Researcher: An exposed tryptophan sits just ahead of the paired cysteines in our target, a thiol-disulfide isomerase/thioredoxin from an unclassified Flavobacterium. We start from a 93-residue minibinder.

The target sequence is: MVSLKESLGKVTLIDFWASWCQPCRVANPKLVALYNEFHGKGFNIISVSLDTDASKWKNAITKDKLTWTQVSNLKEMEDPIAVQYGIELIPTTFLLDSSGRIVGIDLPHEEMKAKIKALLELK

The starting binder is: SDWEFLVKTFLELAAYAKGMSPKARKALEKFLKKARKILSKVDIDEMSAEELKEFREEFEEAVPGDDDEDDNIEDARRQFDFRLRAAIRRREQ

Backbone model:
């Protein structure tokens, strides 16, 4: 698993997307809402873009108001992070605990929200 | 399966189209109708990597970006193309 250690929170969502991925763009406002609600409590999002065009990538970040950690090697499915996570479809999400262990994959929004809340309340 | 992922792509793009302006919606729905017709003629899960490469070329020719000005069509084509390339890679591994 590629280490994103410096960006991990108590709970972390890894979001694989691209500016050209219309379902990803539809989902982005819900991620903004999750971030705004839980970031102050230890929730982070790391979005990994499979774009190849930096301008389109950065314009989409601005337009969709994605204010959290954004990374991309601009190599689409050849992106090392995407290869390591075995990405074959976007959008795809992984929910991680504080040690970086995967505790959820592609969770429906309400289930993901409930799990984030529960994980943040441990300890 | 590869077929289930393509069906999911169809459903997501169809839902996206319903939220668009009438002109943009009609263009995307026309693209999706063409894509569905082509995909209904094949069993993606039974195709080799070489067969998928040939199919990918046929798909590109049959549902071209004739409206180069319409970013929604180009983005939809890229979504399907990404999925086809992922299927090819999996067979070559």
């Amino acid at each position: 698993m590629v280490s994103l250690k410096e960006s991990l929170g108590k709970v972390t969502l890894i979001d694989f997307w691209a500016s050209w991925c219309q379902p990803c763009r539809v989902a982005n406002p819900k991620l903004v809402a999750l971030y705004n609600e839980f970031h102050g409590k230890g929730f982070n999002i790391i979005s990994v873009s499979l774009d190849t065009d930096a301008s389109k990538w950065k314009n989409a970040i601005t337009k969709d108001k994605l204010t959290w950690t954004q990374v991309s090697n601009l190599k689409e499915m050849e992106d090392p992070i995407a290869v390591q996570y075995g990405i074959e479809l976007i959008p795809t999400t992984f929910l991680l605990d504080s040690s970086g262990r995967i505790v959820g994959i592609d969770l429906p929004h309400e289930e993901m929200k409930a799990k984030i809340k529960a994980l943040l309340e441990l300890k | 399966s590869d077929w289930e992922f393509l069906v999911k792509t169809f459903l997501e793009l169809a839902a996206y189209a319903k939220g668009m302006s009438p002109k943009a919606r009609k263009a995307l729905e026309k693209f999706l109708k063409k894509a569905r017709k082509i995909l209904s003629k094949v069993d993606i899960d039974e195709m080799s990597a070489e067969e998928l490469k040939e199919f990918r070329e046929e798909f590109e020719e049959a549902v071209p970006g004739d409206d180069d000005e319409d970013d929604n069509i180009e983005d939809a084509r890229r979504q399907f193309d990404f999925r086809l390339r992922a299927a090819i890679r999996r067979r070559e591994q």

How do they meet?

Modeller: Every structure and binding effect here is computed, and none is measured. The binder's fourth helix lies across that tryptophan, Trp20, and target loops bearing Glu76, Met77, Glu78 and Glu88. Its first helix reaches target Leu89, and the loop after that helix meets target Gln22 and Pro23. Each round is compared with the baseline, the best design so far.

Researcher: What happens with Asp75 to Leu, in the binder's fourth helix?

Modeller: Predicted binding is reduced. Asp75 lies against target Trp20 and Gln22, and with leucine the binder has no reliable placement. The glutamine's amide may suit a polar neighbor better than a hydrocarbon.

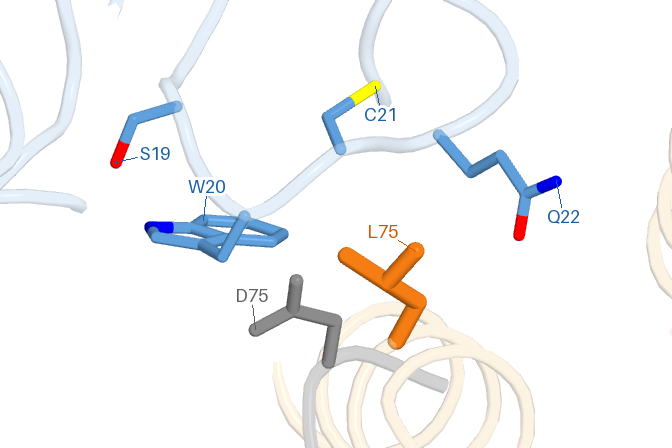
Asp75 to Leu near target Trp20 and Gln22, with the old side chain gray, the new one orange and target residues blue. In every panel, a dashed line is a polar contact in that particular model; the text goes by what most predictions agree on, which may be fewer bonds.

Researcher: And Leu13 to Met, in the loop after the binder's first helix?

Modeller: Predicted binding is essentially unchanged. Leucine rests on target Gln22, whereas methionine only grazes it, and binder Lys8 loses contact with target Leu89. Neither contact appears essential. The baseline keeps leucine.

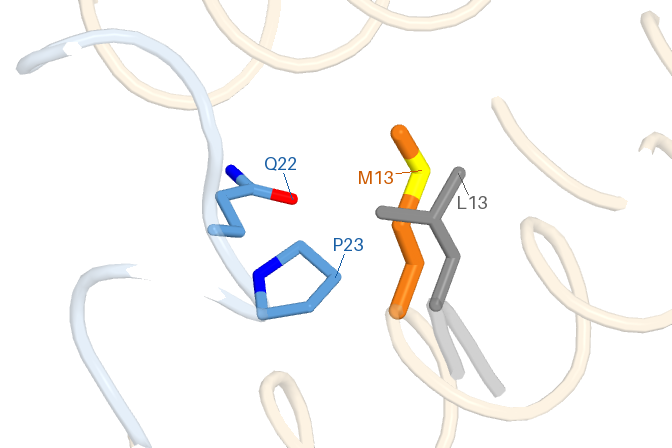
Leu13 to Met beside target Gln22 and Pro23.

Researcher: What about Lys8 to Ile, in the binder's first helix?

Modeller: That is disfavored by the calculation. Lys8 leans on target Leu89, and the isoleucine variant's position is uncertain. Since that contact has just proved dispensable, its loss doesn't explain the result.

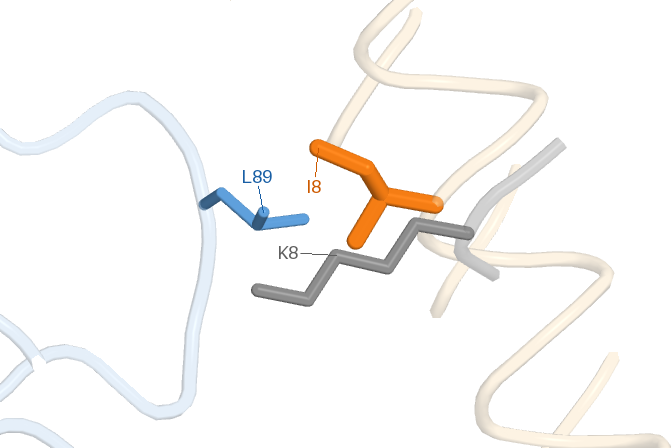
Lys8 to Ile beside target Leu89.

Researcher: How does Asn72 to His fare, in the binder's fourth helix?

Modeller: The modelled interaction stays about the same. Both residues form a backbone hydrogen bond with target Gln22, which plausibly depends little on the side chain. Asparagine stays.

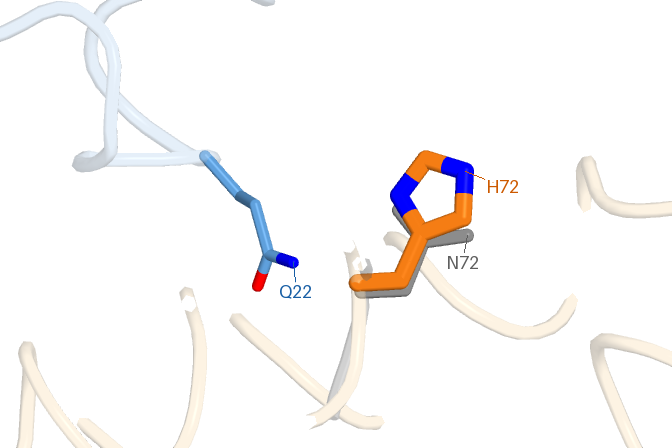
Asn72 to His beside target Gln22.

Researcher: Further along that helix, what does Phe82 to Ile do?

Modeller: It makes a much poorer predicted binder. The phenyl ring nestles among target Trp20, Leu50, Glu76 and Met77, while isoleucine yields no trustworthy complex. A shorter, branched side chain probably cannot span this largely hydrophobic patch.

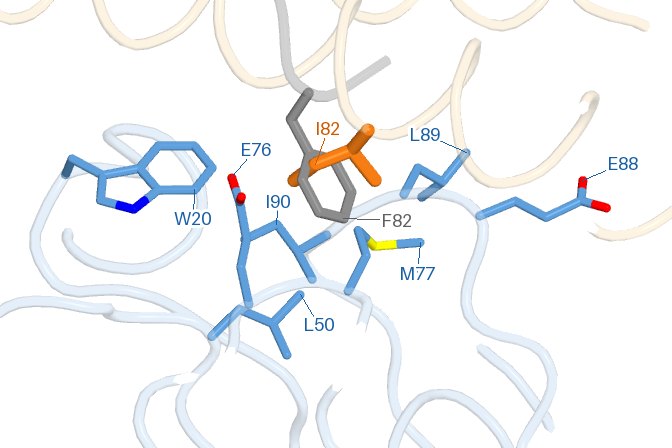
Phe82 to Ile among target Trp20, Leu50, Glu76 and Met77.

Researcher: Suppose the binder's substitution is Asn72 to Leu?

Modeller: Predicted binding hardly moves. The backbone hydrogen bond to target Gln22 persists, as with histidine. Elsewhere, binder Arg83 settles against target Leu89 while binder Lys8 leaves it. The substitution is not carried forward.

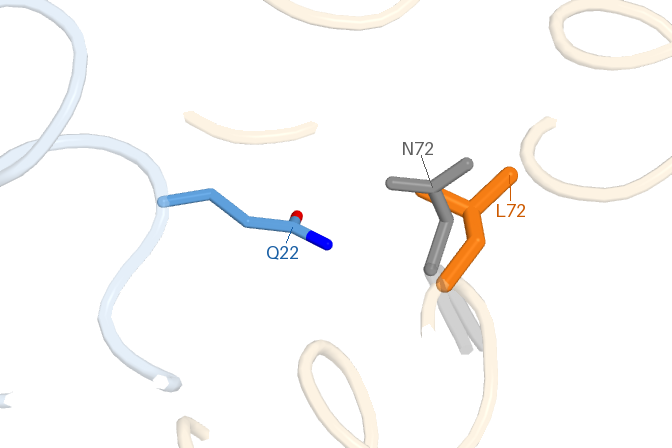
Asn72 to Leu beside target Gln22.

Researcher: What comes of Arg85 to Gln, also in the binder's fourth helix?

Modeller: The modelled interaction gets weaker. Arg85 forms a salt bridge with target Glu76 and lies along target Met77. With glutamine, the docking is doubtful, perhaps because a shorter, neutral side chain cannot supply that charge pairing.

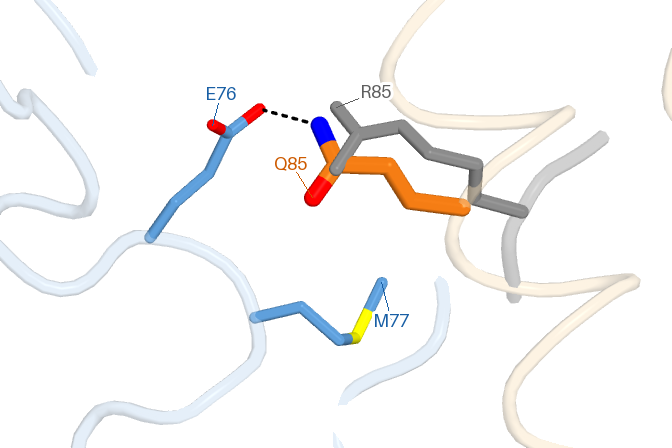
Arg85 to Gln near target Glu76 and Met77.

Researcher: And Arg90 to Gln, near the end of that helix?

Modeller: The calculation strongly disfavors it. Arg90 pairs with target Glu88, and without it no dependable binding arrangement emerges. Glutamine can form hydrogen bonds, but this acidic spot seems to want a positive charge.

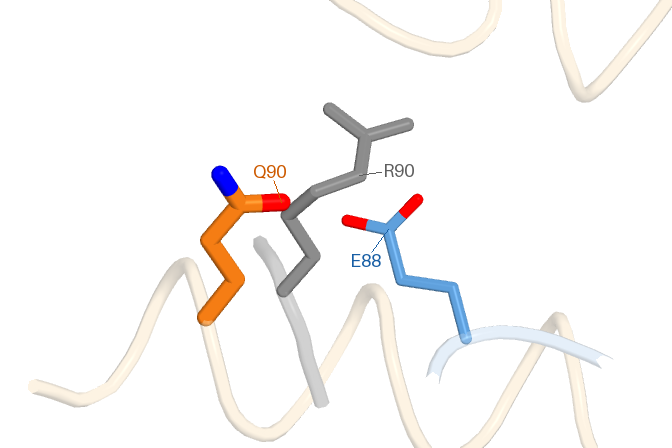
Arg90 to Gln beside target Glu88.

Researcher: What if the binder takes Phe82 to Tyr and Arg89 to Met together?

Modeller: Predicted binding is greatly reduced, and the placement becomes unreliable. Tyrosine adds a hydroxyl to the ring that sits by target Leu50 and Met77. Methionine cannot reproduce Arg89's salt bridge with target Glu78 or its hydrogen bond to the Met77 backbone. Either substitution could be responsible, or both.

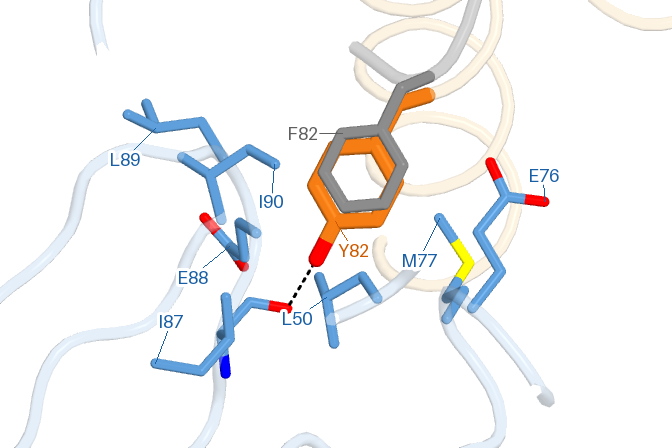
Phe82 to Tyr near target Leu50, Glu76, Met77 and Leu89.

Researcher: How about Arg83 to Leu, in the binder's fourth helix?

Modeller: This is a better predicted binder. Arginine only brushes target Glu88 and Leu89, whereas leucine packs against Leu89. Binder Leu13 also gains contact with target Pro23. The likely benefit is that an exposed hydrophobic side chain on the target gets a matching partner. Leu83 joins the baseline.

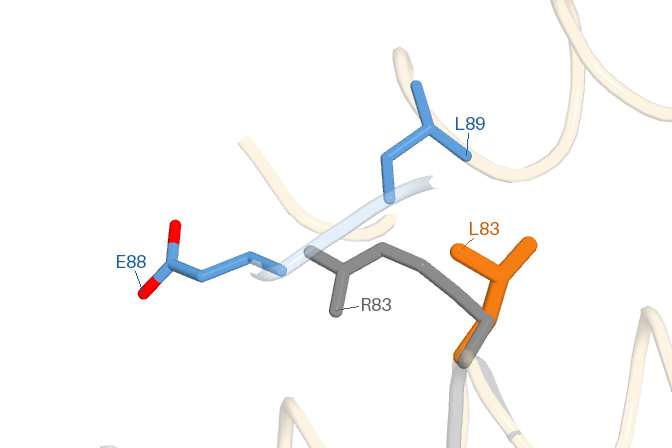
Arg83 to Leu near target Glu88 and Leu89.

Researcher: What about Phe5 to Lys in the binder's first helix, with Leu13 to Pro in the following loop?

Modeller: The modelled interaction gets much stronger, and both enter the baseline. Lys5 keeps phenylalanine's contact with target Leu89 and adds a salt bridge to target Glu88. Lysine suits such a spot, having a hydrocarbon stem and a charged tip. Pro13 gives up leucine's contacts with target Gln22 and Pro23 and makes no lasting ones itself.

The surroundings shift too. Binder Ala15 takes over from Glu12 against target Pro23, and binder Tyr16 leaves target Val26. Target Gln22 gains a hydrogen bond with binder Asp75 and loses the backbone one with binder Asn72. Proline may reshape the loop, but the credit cannot be divided between the substitutions.

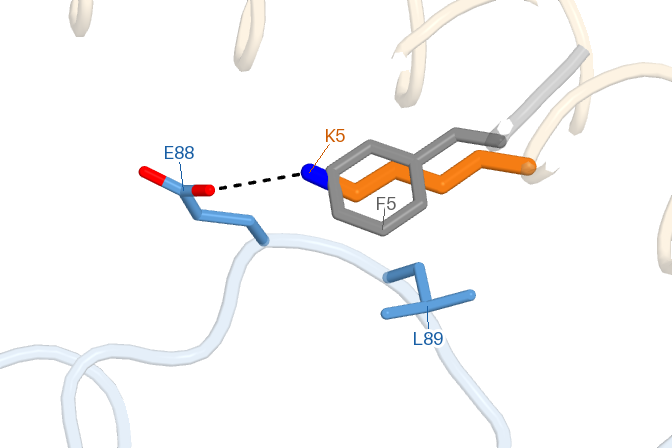
Phe5 to Lys near target Glu88 and Leu89.

Researcher: In the binder's fourth helix, what does Gln79 to Asn do?

Modeller: It is a poorer predicted binder. Both side chains touch target Trp20, but only glutamine hydrogen-bonds to the backbone of target Ile90. Asparagine offers the same amide on a stem one carbon shorter, so reach is the likely problem.

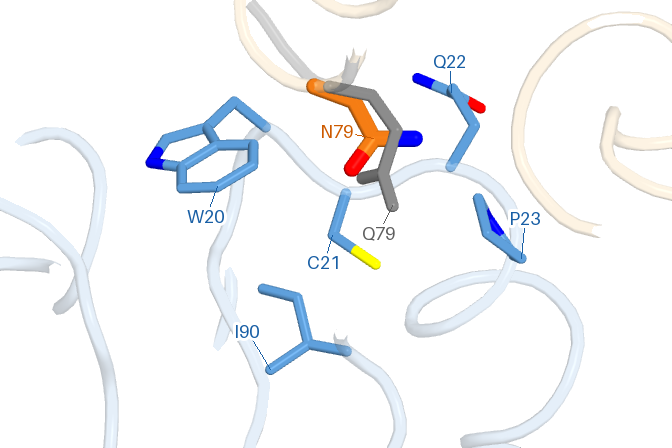
Gln79 to Asn near target Trp20 and Ile90.

Researcher: And the binder's Arg85 to Glu with Arg89 to Gly?

Modeller: The pair is heavily disfavored by the calculation. Glu85 still touches target Met77, but puts a negative charge where arginine paired with target Glu76. Gly89 loses the contact with Met77 and the bridge to target Glu78, and may loosen the helix. Binder Arg78 also loses its hydrogen bond to target Thr52. A new salt bridge between binder Glu74 and target Lys56 evidently doesn't compensate.

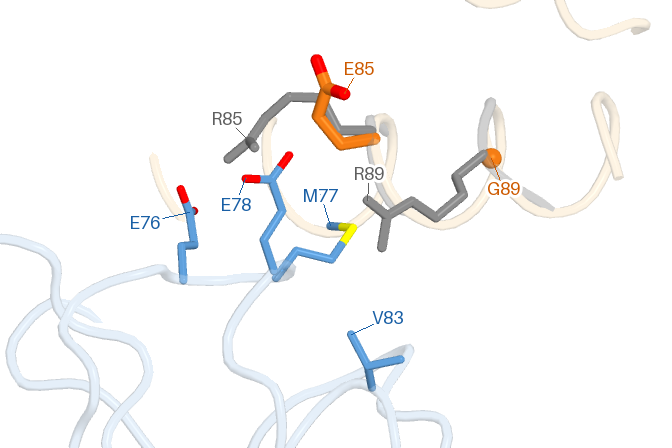
Arg85 to Glu and Arg89 to Gly near target Glu76, Met77 and Glu78.

Researcher: What is the result of Arg89 to Tyr with Arg90 to Glu in the binder?

Modeller: Predicted binding drops sharply, with no credible docking to inspect. The arginines pair with target Glu78 and Glu88, respectively. Tyrosine is neutral, and glutamate would be expected to repel Glu88. That fits the earlier Arg90 to Gln result, though tyrosine's own share is unknown.

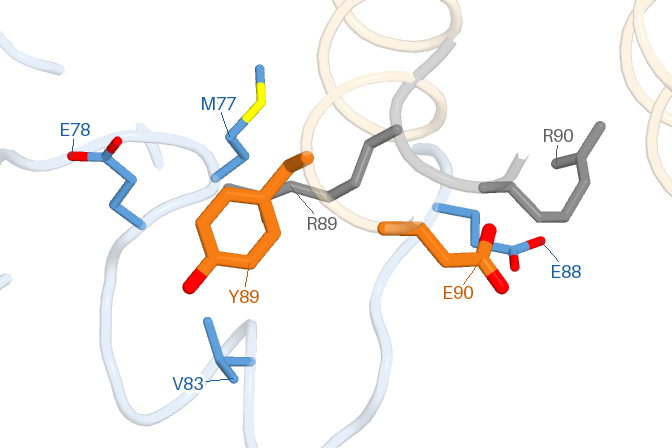
Arg89 to Tyr and Arg90 to Glu near target Met77, Glu78 and Glu88.

Researcher: How do Arg78 to Lys and Arg85 to Leu fare together, on the same helix?

Modeller: The modelled interaction gets far weaker. Lys78 preserves the contact with target Trp20 and the bridge to target Glu76, but lacks arginine's hydrogen bond to target Thr52. Leu85 loses its own bridge to Glu76 and scarcely reaches target Met77. Binder Leu83 also comes away from target Leu89. Every replacement of Arg85 so far removes its positive charge, a plausible common cause, though lysine may contribute here.

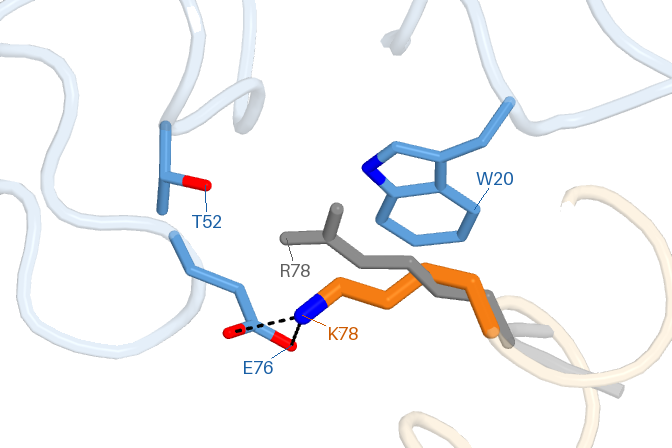
Arg78 to Lys near target Trp20, Thr52 and Glu76.

Researcher: What about the binder's Asn72 to Ser with Ala86 to Val?

Modeller: The calculation has no clear preference. Asn72 now only skims target Gln22, and serine has no persistent contact. Valine keeps alanine's contact with target Glu88 and also reaches target Met77. Both may matter little, or their effects may cancel. Neither is kept.

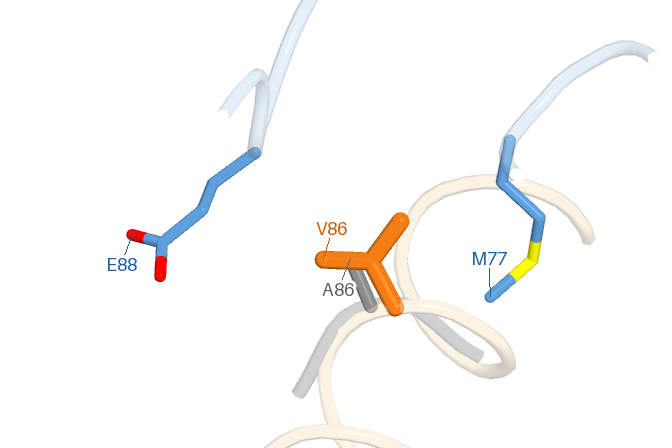
Ala86 to Val near target Met77 and Glu88.

Researcher: And Phe82 to Val in the binder?

Modeller: Predicted binding is much reduced. In this baseline the ring touches target Trp20, Leu50, Glu76, Met77 and Leu89, and valine retains only Trp20 and Met77. Binder Leu83 loses target Leu89, while binder Arg85 and Arg89 lose their packing on Met77. Taken with the isoleucine result, this suggests the broad ring seats the surrounding helix.

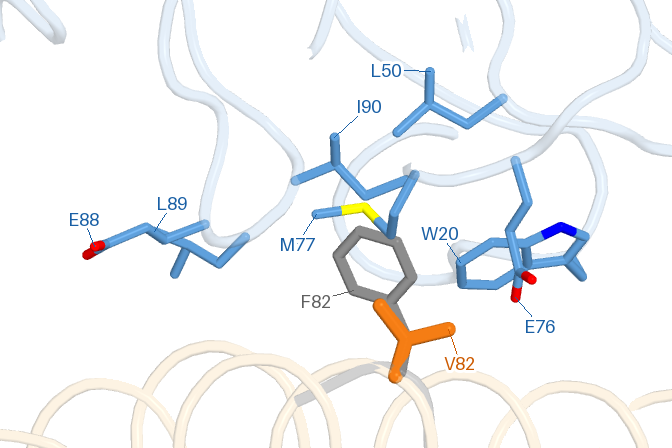
Phe82 to Val among target Trp20, Leu50, Glu76, Met77 and Leu89.

Researcher: What does the binder's Asn72 to Leu do on the present baseline?

Modeller: Predicted binding is improved, and leucine is carried forward. It packs against target Gln22, which asparagine hardly reaches. The same substitution made no difference earlier, when either residue had the backbone hydrogen bond. With that bond gone, side-chain packing may count for more, so a substitution's value can depend on its surroundings.

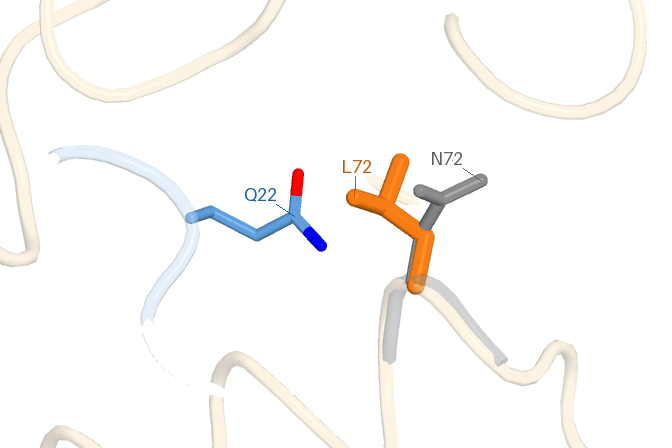
Asn72 to Leu next to target Gln22.

Researcher: Which design comes out best overall?

Modeller: The one combining Arg83 to Leu, Phe5 to Lys, Leu13 to Pro and Asn72 to Leu. It is a far better predicted binder than the start, and its interface is modelled with confidence.

Its sequence is: SDWEKLVKTFLEPAAYAKGMSPKARKALEKFLKKARKILSKVDIDEMSAEELKEFREEFEEAVPGDDDEDDLIEDARRQFDFLLRAAIRRREQ

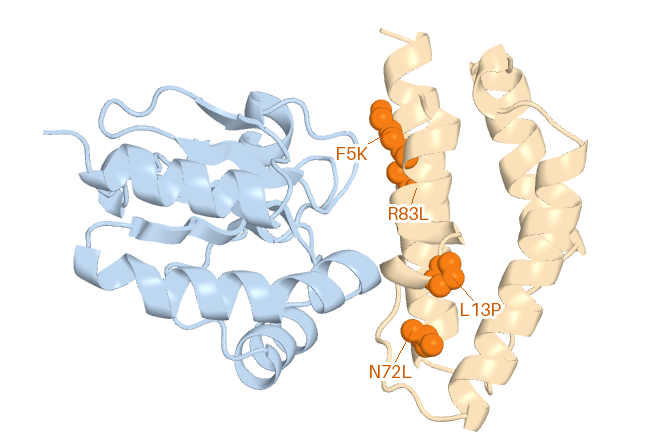
The whole final complex, with the target pale blue, the binder pale orange and side chains that differ from the start as orange spheres.

Researcher: So what does this target want from a binder?

Modeller: The predictions favor a hydrophobic center flanked by positive charge. Binder Phe82 covers the patch around target Trp20, Leu50 and Met77, with binder Leu83 against target Leu89. Binder Arg78 and Arg85 pair with target Glu76, binder Arg89 with target Glu78, and binder Arg90 and Lys5 with target Glu88. Among these charges, only Arg85 and Arg90 are tested singly, and the benefit of Lys5 is seen only alongside Pro13.

Binder Gln79 appears to need its full length to reach the backbone of target Ile90. Around target Gln22, the calculations favor the polar Asp75 and, in the final setting, Leu72 for packing. They disfavor smaller branched residues at binder position 82, leucine at 75, isoleucine at 8, a shorter amide at 79, and neutral or acidic replacements for the arginines facing the target's glutamates.